Engineer: The target is the AMP-binding enzyme C-terminal domain-containing protein from Filobacillus milosensis, and the binder is a 77-residue minibinder.
Target sequence: MGVLSNRGGIFLIDHKGEQHHSDLHEIEEKIRNHPEVENVLVVSVPNPSDDEVLIAWVIKTNSSNITSKDLRNYCINQKFTQDKIPKYFEFISEYPMTPSGKVQKLKLMEKAKSLINNKNN
Starting binder: GPLVEVRLRLDDRDYTLTAEPREEAGFLLARAPADVDLRNVRGVRATAQVGDRPPVEALVYGVDDDDRDYLAIFPLN

Structure prediction before any mutation:
């Protein structure tokens, strides 16, 4: 099995030569197919019980009224296994960016951890 | 905040890392060693020794940010 990697994602080539993304990128790609999702980034952090929690940071298309419930139902209808359905869908108007215009995933991870701590209070 | 040394045992390999505490988020941030495959580092249990403190278990997450690879190290309670 060969491995192809780039800075925006990690690609695997299985024994049949098919290219595969990492699990979080697969989840992002599937959610991004929703017609009212302009972009999505998924981060993984532990909650206070040390369980993995997936948080989806969603930018909606203009005029969209989709909710977290709509996206959760979408994931269920797309046959996501339970461990791949984000526990939280958070809507944001723009991602934090570097001056060069690259997304700062570390800041999204920090926001996710802070948000989870607040939700458990 | 000030940088700290973290001795990390991850996947039966030992690393000495320089980490920045992100105290509000509860993790230590370090540049990932070159031989660590970030695809395989999502909530991986490790042993972490921060400075001269006793070693503790930790959960480790790989993060690719602005073309740089990092480890986010969450010490367990």
């Amino acid at each position: 099995m060969g491995v192809l990697s780039n800075r925006g994602g990690i690609f695997l080539i299985d024994h049949k030569g098919e290219q595969h993304h990492s699990d979080l990128h697969e989840i992002e790609e599937k959610i991004r197919n929703h017609p009212e999702v302009e972009n999505v980034l998924v981060v993984s952090v532990p909650n206070p019980s040390d369980d993995e929690v997936l948080i989806a940071w969603v930018i909606k298309t203009n005029s969209s009224n989709i909710t977290s419930k709509d996206l959760r139902n979408y994931c269920i209808n797309q046959k996501f296994t339970q461990d791949k359905i984000p526990k939280y869908f958070e809507f944001i108007s723009e991602y934090p960016m570097t001056p060069s215009g690259k997304v700062q995933k570390l800041k999204l991870m920090e926001k996710a951890k802070s948000l989870i701590n607040n939700k458990n209070n | 905040g000030p940088l700290v040394e973290v001795r990390l045992r991850l996947d039966d390999r030992d690393y000495t890392l320089t980490a920045e505490p992100r105290e509000e988020a509860g993790f230590l941030l370090a540049r990932a060693p070159a031989d660590v495959d970030l695809r395989n580092v999502r909530g991986v249990r490790a042993t972490a020794q921060v400075g001269d403190r006793p070693p503790v278990e930790a959960l480790v997450y790989g993060v690719d940010d602005d073309d740089r690879d990092y480890l986010a190290i969450f010490p367990l309670n």
The structures are computed models, and each verdict on binding comes from scoring those models, not from a measurement.

In trial 1, I'm tempted to drop F27I + D64R + D67F from the panel. Would that mean missing a better binder?

Analyst: No, drop it; binding is predicted to decline, and the starting design remains the best design so far. The model finds no dependable placement for this variant, so only the old contacts can be read. The binder's Phe27, on strand 3, packs against the target's Glu110. Asp64, on strand 5, just grazes Arg7 and Lys105 of the target, and Asp67, in a loop, forms a salt bridge with its Lys102. D67F removes the negative charge that pairs with Lys102, which may contribute, though three mutations came together.

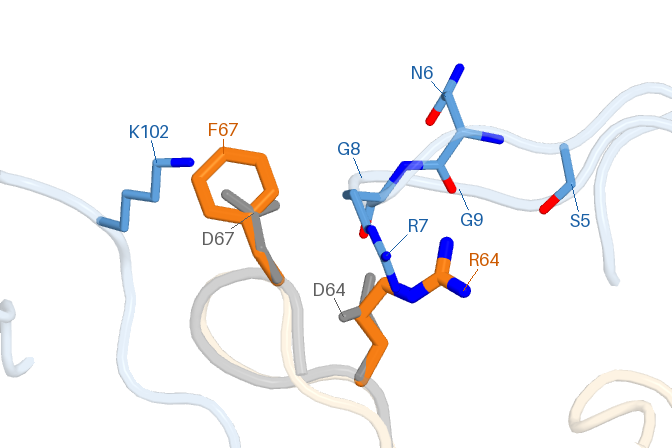
Close-up of D64R and D67F laid onto the earlier design's pose, with old side chains gray, new ones orange and target residues, including Arg7 and Lys102, blue. In every panel, a dashed line is a polar contact in that particular model; the text goes by what most predictions agree on, which may be fewer bonds.

Engineer: For trial 2, I wonder if you could help me understand the effect of A25R + L59A + D64R + D66N on how well the binder recognises the target.

Analyst: Predicted recognition suffers, so the starting design still leads. Again the variant has no trustworthy pose. Beforehand, the binder's Ala25, in a loop, sits on the target's Glu110 and Lys113, and Leu59, on strand 5, packs on Asp50. Asp64 brushes Arg7 and Lys105, while Asp66, in a loop, lightly meets Thr98, Lys102 and Val103. D64R would bring a positive charge towards two positive target residues, a plausible problem, but the trial can't separate it from the other three mutations.

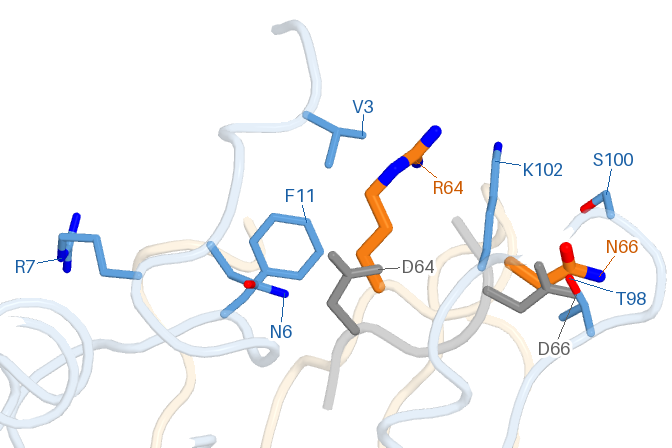
Close-up of D64R and D66N, with target residues including Arg7, Thr98 and Lys102.

Engineer: Trial 3 is R22Q + Y70F + F74Y + L76F. How does it alter the way the binder recognises the target?

Analyst: Recognition is predicted to worsen by a large margin, and the starting design stays in front. No reliable pose emerges. In the starting design, Arg22 on strand 2 makes a salt bridge with the target's Glu110. Two strand 6 residues also contribute: Tyr70 packs on Leu106, and Phe74 on Pro46 and Lys113. Leu76, in a loop, lies on Asp50. Glutamine is uncharged and can't replace arginine's salt bridge, which may be part of the loss; the trial doesn't say how much.

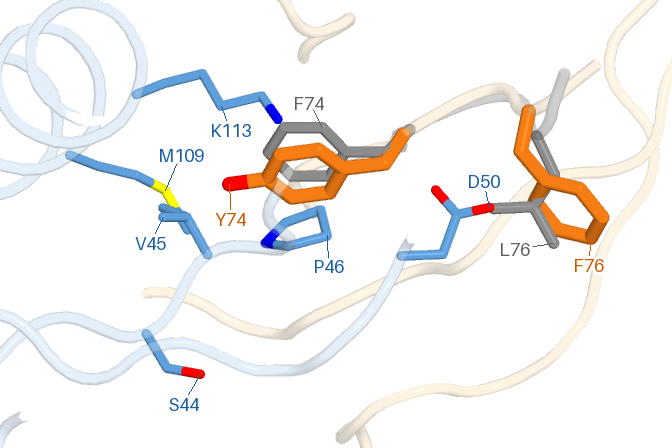
Close-up of F74Y and L76F laid onto the earlier design's pose, with target residues including Pro46, Asp50 and Lys113.

Engineer: Trial 4 is a single mutation. Should I expect D69E to leave binding to the target intact, or change it?

Analyst: Change it, for the better, according to the prediction. D69E is carried forward in the new best design so far. Yet residue 69, on strand 6, has no lasting target contact before or after. The modelled pose shifts instead: the binder's Phe27 gains packing on the target's Leu106, and Arg42 gains packing on Leu54 and a hydrogen bond to the backbone of Asp83. In exchange, Arg42 loses its salt bridge with Glu52, Leu59 leaves Asp50 and Val63 leaves Met109. Those mixed changes don't explain the gain.

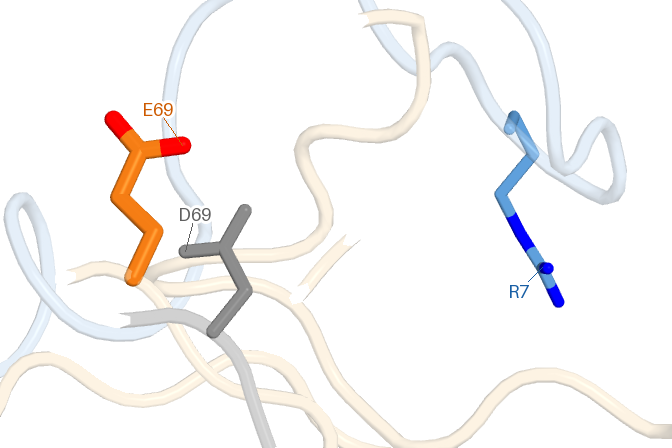
Close-up of D69E, with the target's Arg7.

Engineer: On to trial 5. I'm tempted to drop L29F + R39Y + D66I from the panel. Would that mean missing a better binder?

Analyst: Yes, keep it; it is predicted to bind better, and all three mutations are carried forward. On strand 3, Phe29 keeps Leu29's packing on the target's Leu106 and adds Glu110. In the loops, Tyr39 packs on Asp23, where Arg39 had no steady contact, while Ile66 gives up Asp66's faint touch on Thr98. The pose also moves: the binder's Phe27 trades Leu106 and Glu110 for Val45 and Pro46, Arg22 packs on Glu110, and Gly43 loses its backbone hydrogen bond to Glu52. The larger aromatic surface at 29 and 39 may help, but the credit is shared.

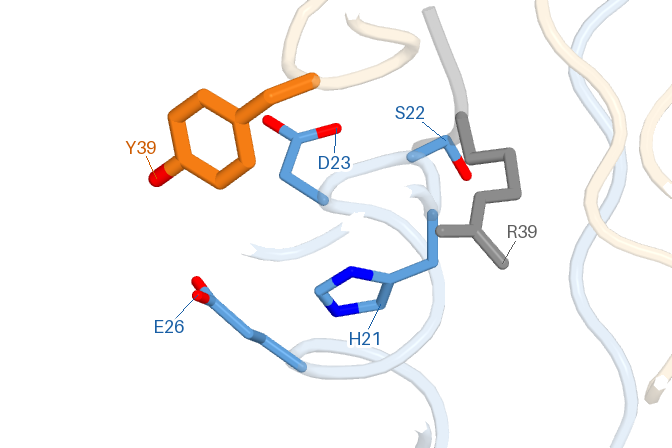
Close-up of R39Y, with the old binder laid onto the new pose and target residues including His21 and Asp23.

Engineer: For trial 6, I wonder if you could help me understand the effect of E24S + R42S + V63K on how well the binder recognises the target.

Analyst: Recognition suffers badly in the prediction, so the trial 5 design is kept. The variant's placement is too uncertain to read. Before the change, the binder's loop residue Arg42 forms salt bridges with the target's Asp23 and Glu52 and packs on Leu24. Val63, on strand 5, packs on Lys105, Leu106 and Met109, and Glu24, in a loop, only grazes Asn117. Serine has no charge to offer the two acids, a likely cost, though V63K and E24S could matter too.

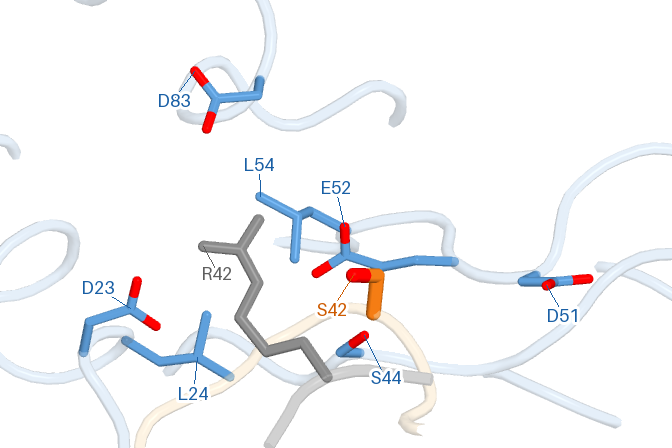
Close-up of R42S laid onto the earlier design's pose, with target residues including Asp23, Leu24 and Glu52.

Engineer: Trial 7 combines A25H + F29M + D37T + Y39K. How does it alter the way the binder recognises the target?

Analyst: Recognition is predicted to become far worse, and the trial 5 design still holds. There is no dependable pose for the variant. The binder's Ala25 had packed on the target's Glu110 and Lys113, Phe29 on Leu106 and Glu110, and Tyr39 on Asp23; Asp37, in a loop, had no steady contact. A lysine near Asp23 is favorable on charge alone, so the loss of two aromatic side chains is a likelier factor, though not an isolated one.

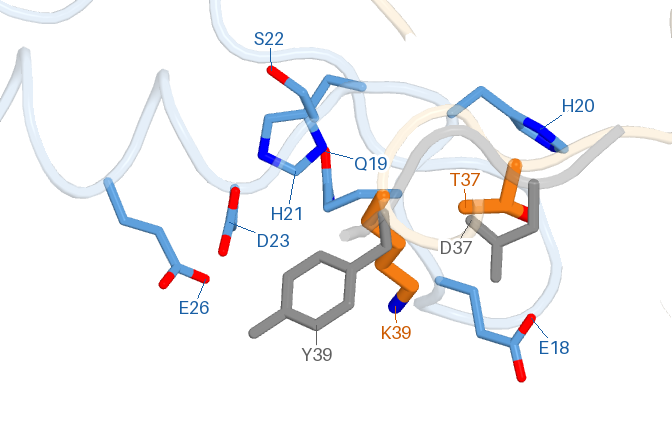
Close-up of Y39K and D37T laid onto the earlier design's pose, with target residues including His20 and Asp23.

Engineer: Trial 8 changes only that loop aspartate. Should I expect D37S to leave binding to the target intact, or change it?

Analyst: Change it, for the worse, and by a lot in the prediction. Asp37 stays in the best design so far. Neither Asp37 nor Ser37 holds a steady target contact, but the modelled pose shifts. The binder's Phe27 leaves the target's Val45 and Pro46 for Glu110, Ala25 loses Lys113, and Phe74 gains Val45 and Met109. Phe27's move off a hydrophobic patch fits the decline, but the contacts don't show why residue 37 would trigger it.

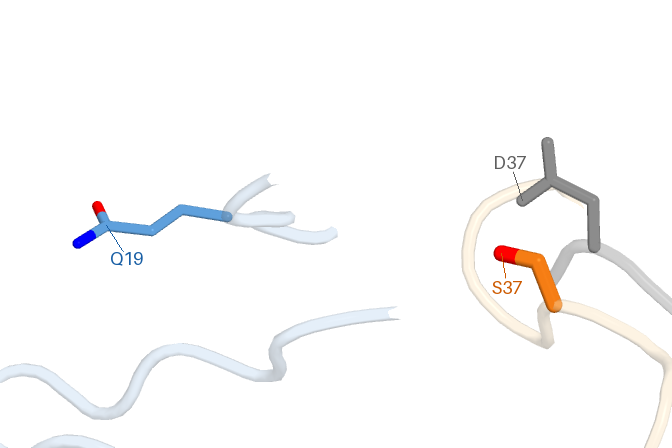
Close-up of D37S, with the target's Gln19.

Engineer: In trial 9, I'm tempted to drop F29L + Y61W + D64V + I66D from the panel. Would that mean missing a better binder?

Analyst: No, drop it; predicted binding declines sharply, and the trial 5 design remains ahead. Leu29 keeps the target's Leu106 but loses Glu110. On strand 5, Trp61 retains Tyr61's packing on Ser44, Val45, Pro46 and Met109, but exchanges a hydrogen bond to the backbone of Asp51 for hydrogen bonds to Ser44. Val64 reaches Gly2 and Val3, and Asp66 packs on Thr98. Meanwhile, the binder's Phe27 abandons Val45, Pro46 and Met109 for Glu110. That lost hydrophobic contact may outweigh the gains.

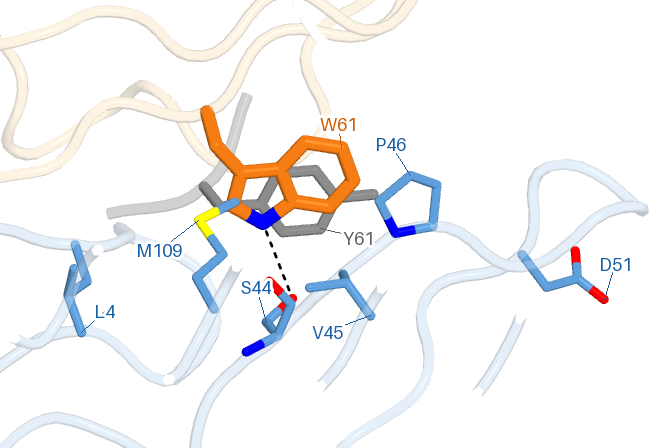
Close-up of Y61W, with target residues including Ser44, Pro46 and Asp51.

Engineer: For trial 10, I wonder if you could help me understand the effect of F29L + L38F + D64V + E69G on how well the binder recognises the target.

Analyst: Predicted recognition is much poorer, so none of these mutations is kept. Some contacts do appear: the binder's Phe38, in a loop, packs on the target's Leu12, and Val64 on Ile10 and Leu12. But Leu29 again loses Glu110, Arg22 stops packing on Glu110, Ala25 loses Lys113, and Phe27 swaps Val45 for Glu110. Gly69, like Glu69, has no steady contact. The smaller, non-aromatic Leu29 may weaken this region, but the trial doesn't isolate it.

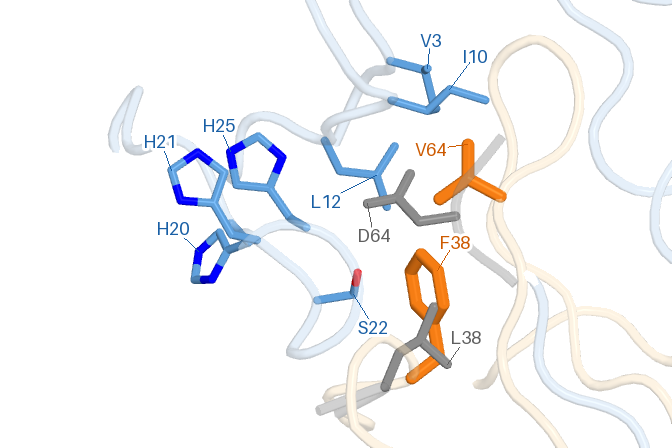
Close-up of D64V and L38F, with target residues including Ile10 and Leu12.

Engineer: Trial 11 brings back D37S in company: D37S + L38I + T47I + D64E. How does it alter the way the binder recognises the target?

Analyst: Recognition improves in the prediction, and all four mutations are carried forward. Ser37 now grazes the target's His20, and Glu64 packs on Met1, while Ile38 and Ile47, the latter on strand 4, make no steady contact. The binder's Asp65 gains packing on Leu106 and a hydrogen bond to its backbone, but loses packing on Lys105. One blemish is that Glu69 now lies near Asp14, a like charge. Glu64's longer side chain may help by reaching Met1. D37S lost heavily alone, so its effect depends on its partners.

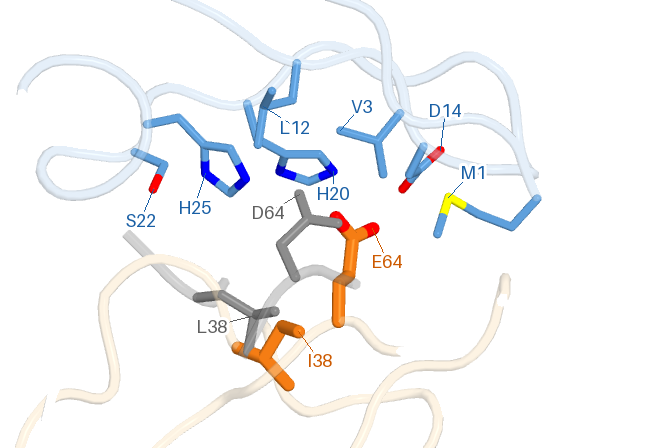
Close-up of D64E and L38I, with target residues including Met1 and Leu12.

Engineer: Trial 12 isolates a mutation seen earlier in a group. Should I expect F74Y to leave binding to the target intact, or change it?

Analyst: Leave it intact: predicted binding is about the same, and the trial 11 design, with Phe74, stays the reference. Tyr74 packs on the target's Pro46 and Lys113 just as Phe74 does. Both side chains are aromatic and similar in size, which probably explains the tolerance.

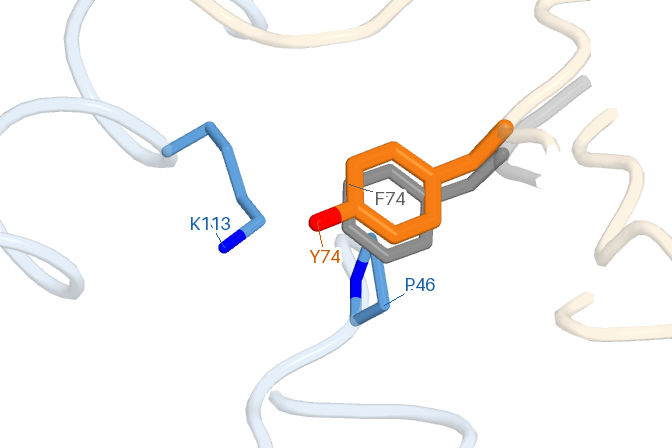
Close-up of F74Y, with the target's Pro46 and Lys113.

Engineer: Trial 13 isolates another. I'm tempted to drop Y70F from the panel. Would that mean missing a better binder?

Analyst: No, drop it; the prediction is far worse binding, and Tyr70 stays. Phe70 still packs on the target's Leu106, so the listed contact survives. The mutation removes only a hydroxyl, which suggests that this polar group matters, but the contacts don't show how.

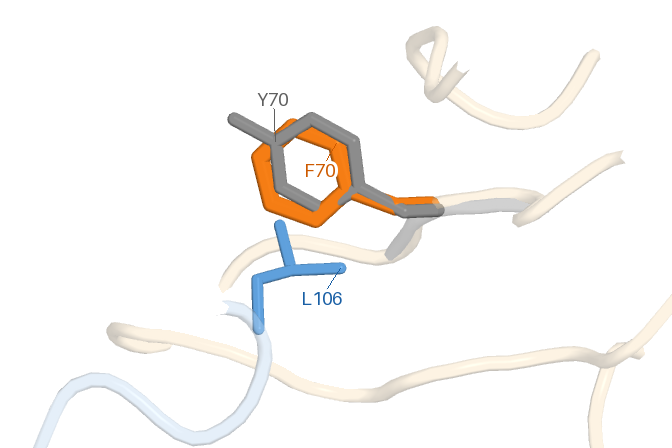
Close-up of Y70F, with the target's Leu106.

Engineer: For trial 14, I wonder if you could help me understand the effect of A25G + F27Y + A34S + L59F on how well the binder recognises the target.

Analyst: Recognition suffers greatly in the prediction, leaving the trial 11 design in place. No confident placement results. Before, the binder's Phe27 packs on the target's Val45, Pro46, Met109 and Lys113, Ala25 on Glu110 and Lys113, and Leu59 on Asp51; Ala34, in a loop, only skims Lys16. Tyrosine would add a polar hydroxyl where Phe27 meets a largely hydrophobic patch, a possible cause among four.

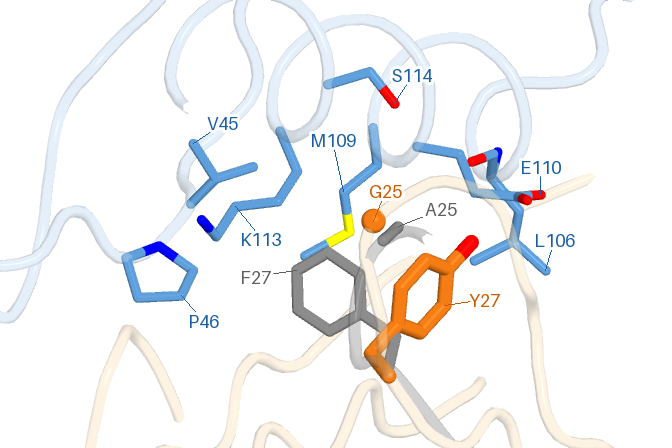
Close-up of F27Y and A25G laid onto the earlier design's pose, with target residues including Val45, Pro46 and Met109.

Engineer: Trial 15 is A25E + A34D + Y39H + E69Q. How does it alter the way the binder recognises the target?

Analyst: Recognition is predicted to worsen greatly, so the trial 11 design keeps its place. Glu25 still packs on the target's Glu110, but now sets like charges together, a probable penalty. His39 loses Tyr39's packing on Leu12 and His20, and Asp34 has no steady contact. Gln69 does relieve the clash of charge with Asp14, without rescuing the group. The binder's Phe27 also leaves Val45, Pro46 and Lys113 for Glu110.

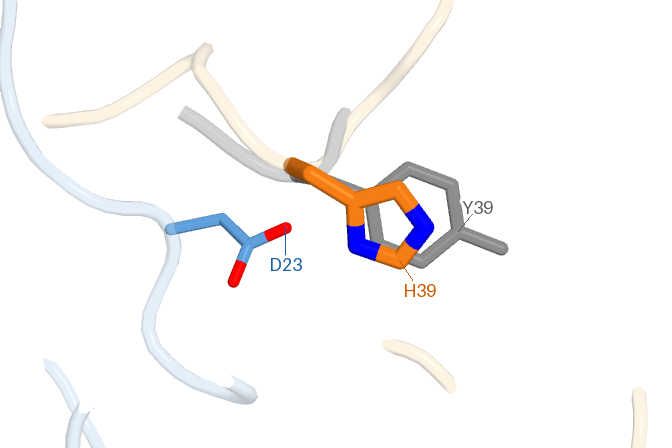
Close-up of Y39H, with the old binder laid onto the new pose and the target's Asp23.

Engineer: Trial 16 is F29L + Y39R + Y61W + E69N. Should I expect it to leave binding to the target intact, or change it?

Analyst: Change it, for the worse, and strongly so in the prediction. Leu29 keeps the target's Leu106 but drops Glu110, and Arg39 loses Leu12 and His20. Trp61 keeps its packing and gains Glu52, again trading the bond to Asp51's backbone for hydrogen bonds to Ser44. Asn69 escapes the like charge of Asp14. The binder's Arg42 gains His21 and Ser44, but Phe27 once more leaves Val45, Pro46 and Met109 for Glu110, and that loss of hydrophobic contact may dominate.

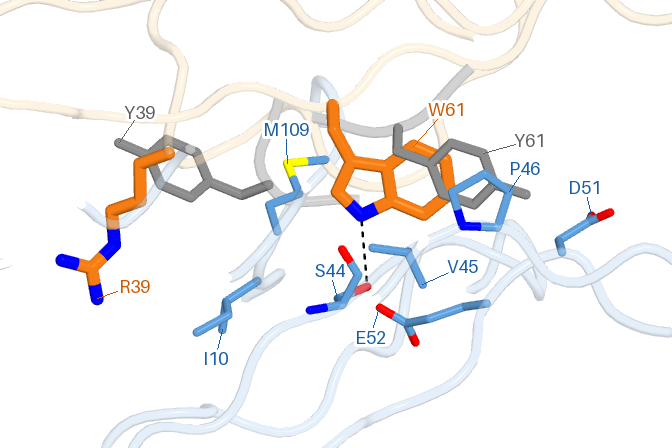
Close-up of Y61W and Y39R, with target residues including Ser44, Asp51 and Glu52.

Engineer: Which design stands at the end?

Analyst: The trial 11 design, predicted to bind far better than the start. It carries L29F, D37S, L38I, R39Y, T47I, D64E, D66I and D69E.
Final binder: GPLVEVRLRLDDRDYTLTAEPREEAGFLFARAPADVSIYNVRGVRAIAQVGDRPPVEALVYGVEDIDREYLAIFPLN

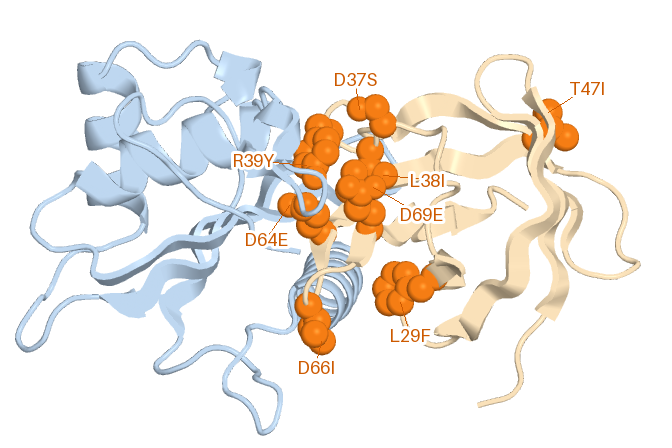
The whole final complex, with the target pale blue, the binder pale orange and the side chains that differ from the start shown as orange spheres.

Engineer: What does this target want from a binder?

Analyst: The predictions favor an aromatic, hydrophobic core with charges matched around it. Phe27 belongs on the target's Val45, Pro46 and Met109: in every trial where the model shows it leaving Val45, predicted binding falls sharply. Phe29 looks better than leucine or methionine, and Tyr39 better than lysine, histidine or arginine, though always in grouped trials. Tyr61 is safer than tryptophan on the same evidence. The single mutations speak more clearly: keep Tyr70, and use either Phe or Tyr at 74.

For charge, the predictions favor Arg22 facing Glu110, Arg42 facing Asp23 and Glu52, and Asp67 facing Lys102. Each was replaced only within a losing group, so its own weight is uncertain. Val63 should probably stay hydrophobic, and Ala25 small but not glycine. At 64, glutamate is favored over arginine or valine, again from groups.

Avoid placing acids near Glu110 or bases near Arg7 and Lys105. Don't judge a mutation by its own contacts alone, either: D69E helps without touching the target, and D37S fails alone yet sits in the best design.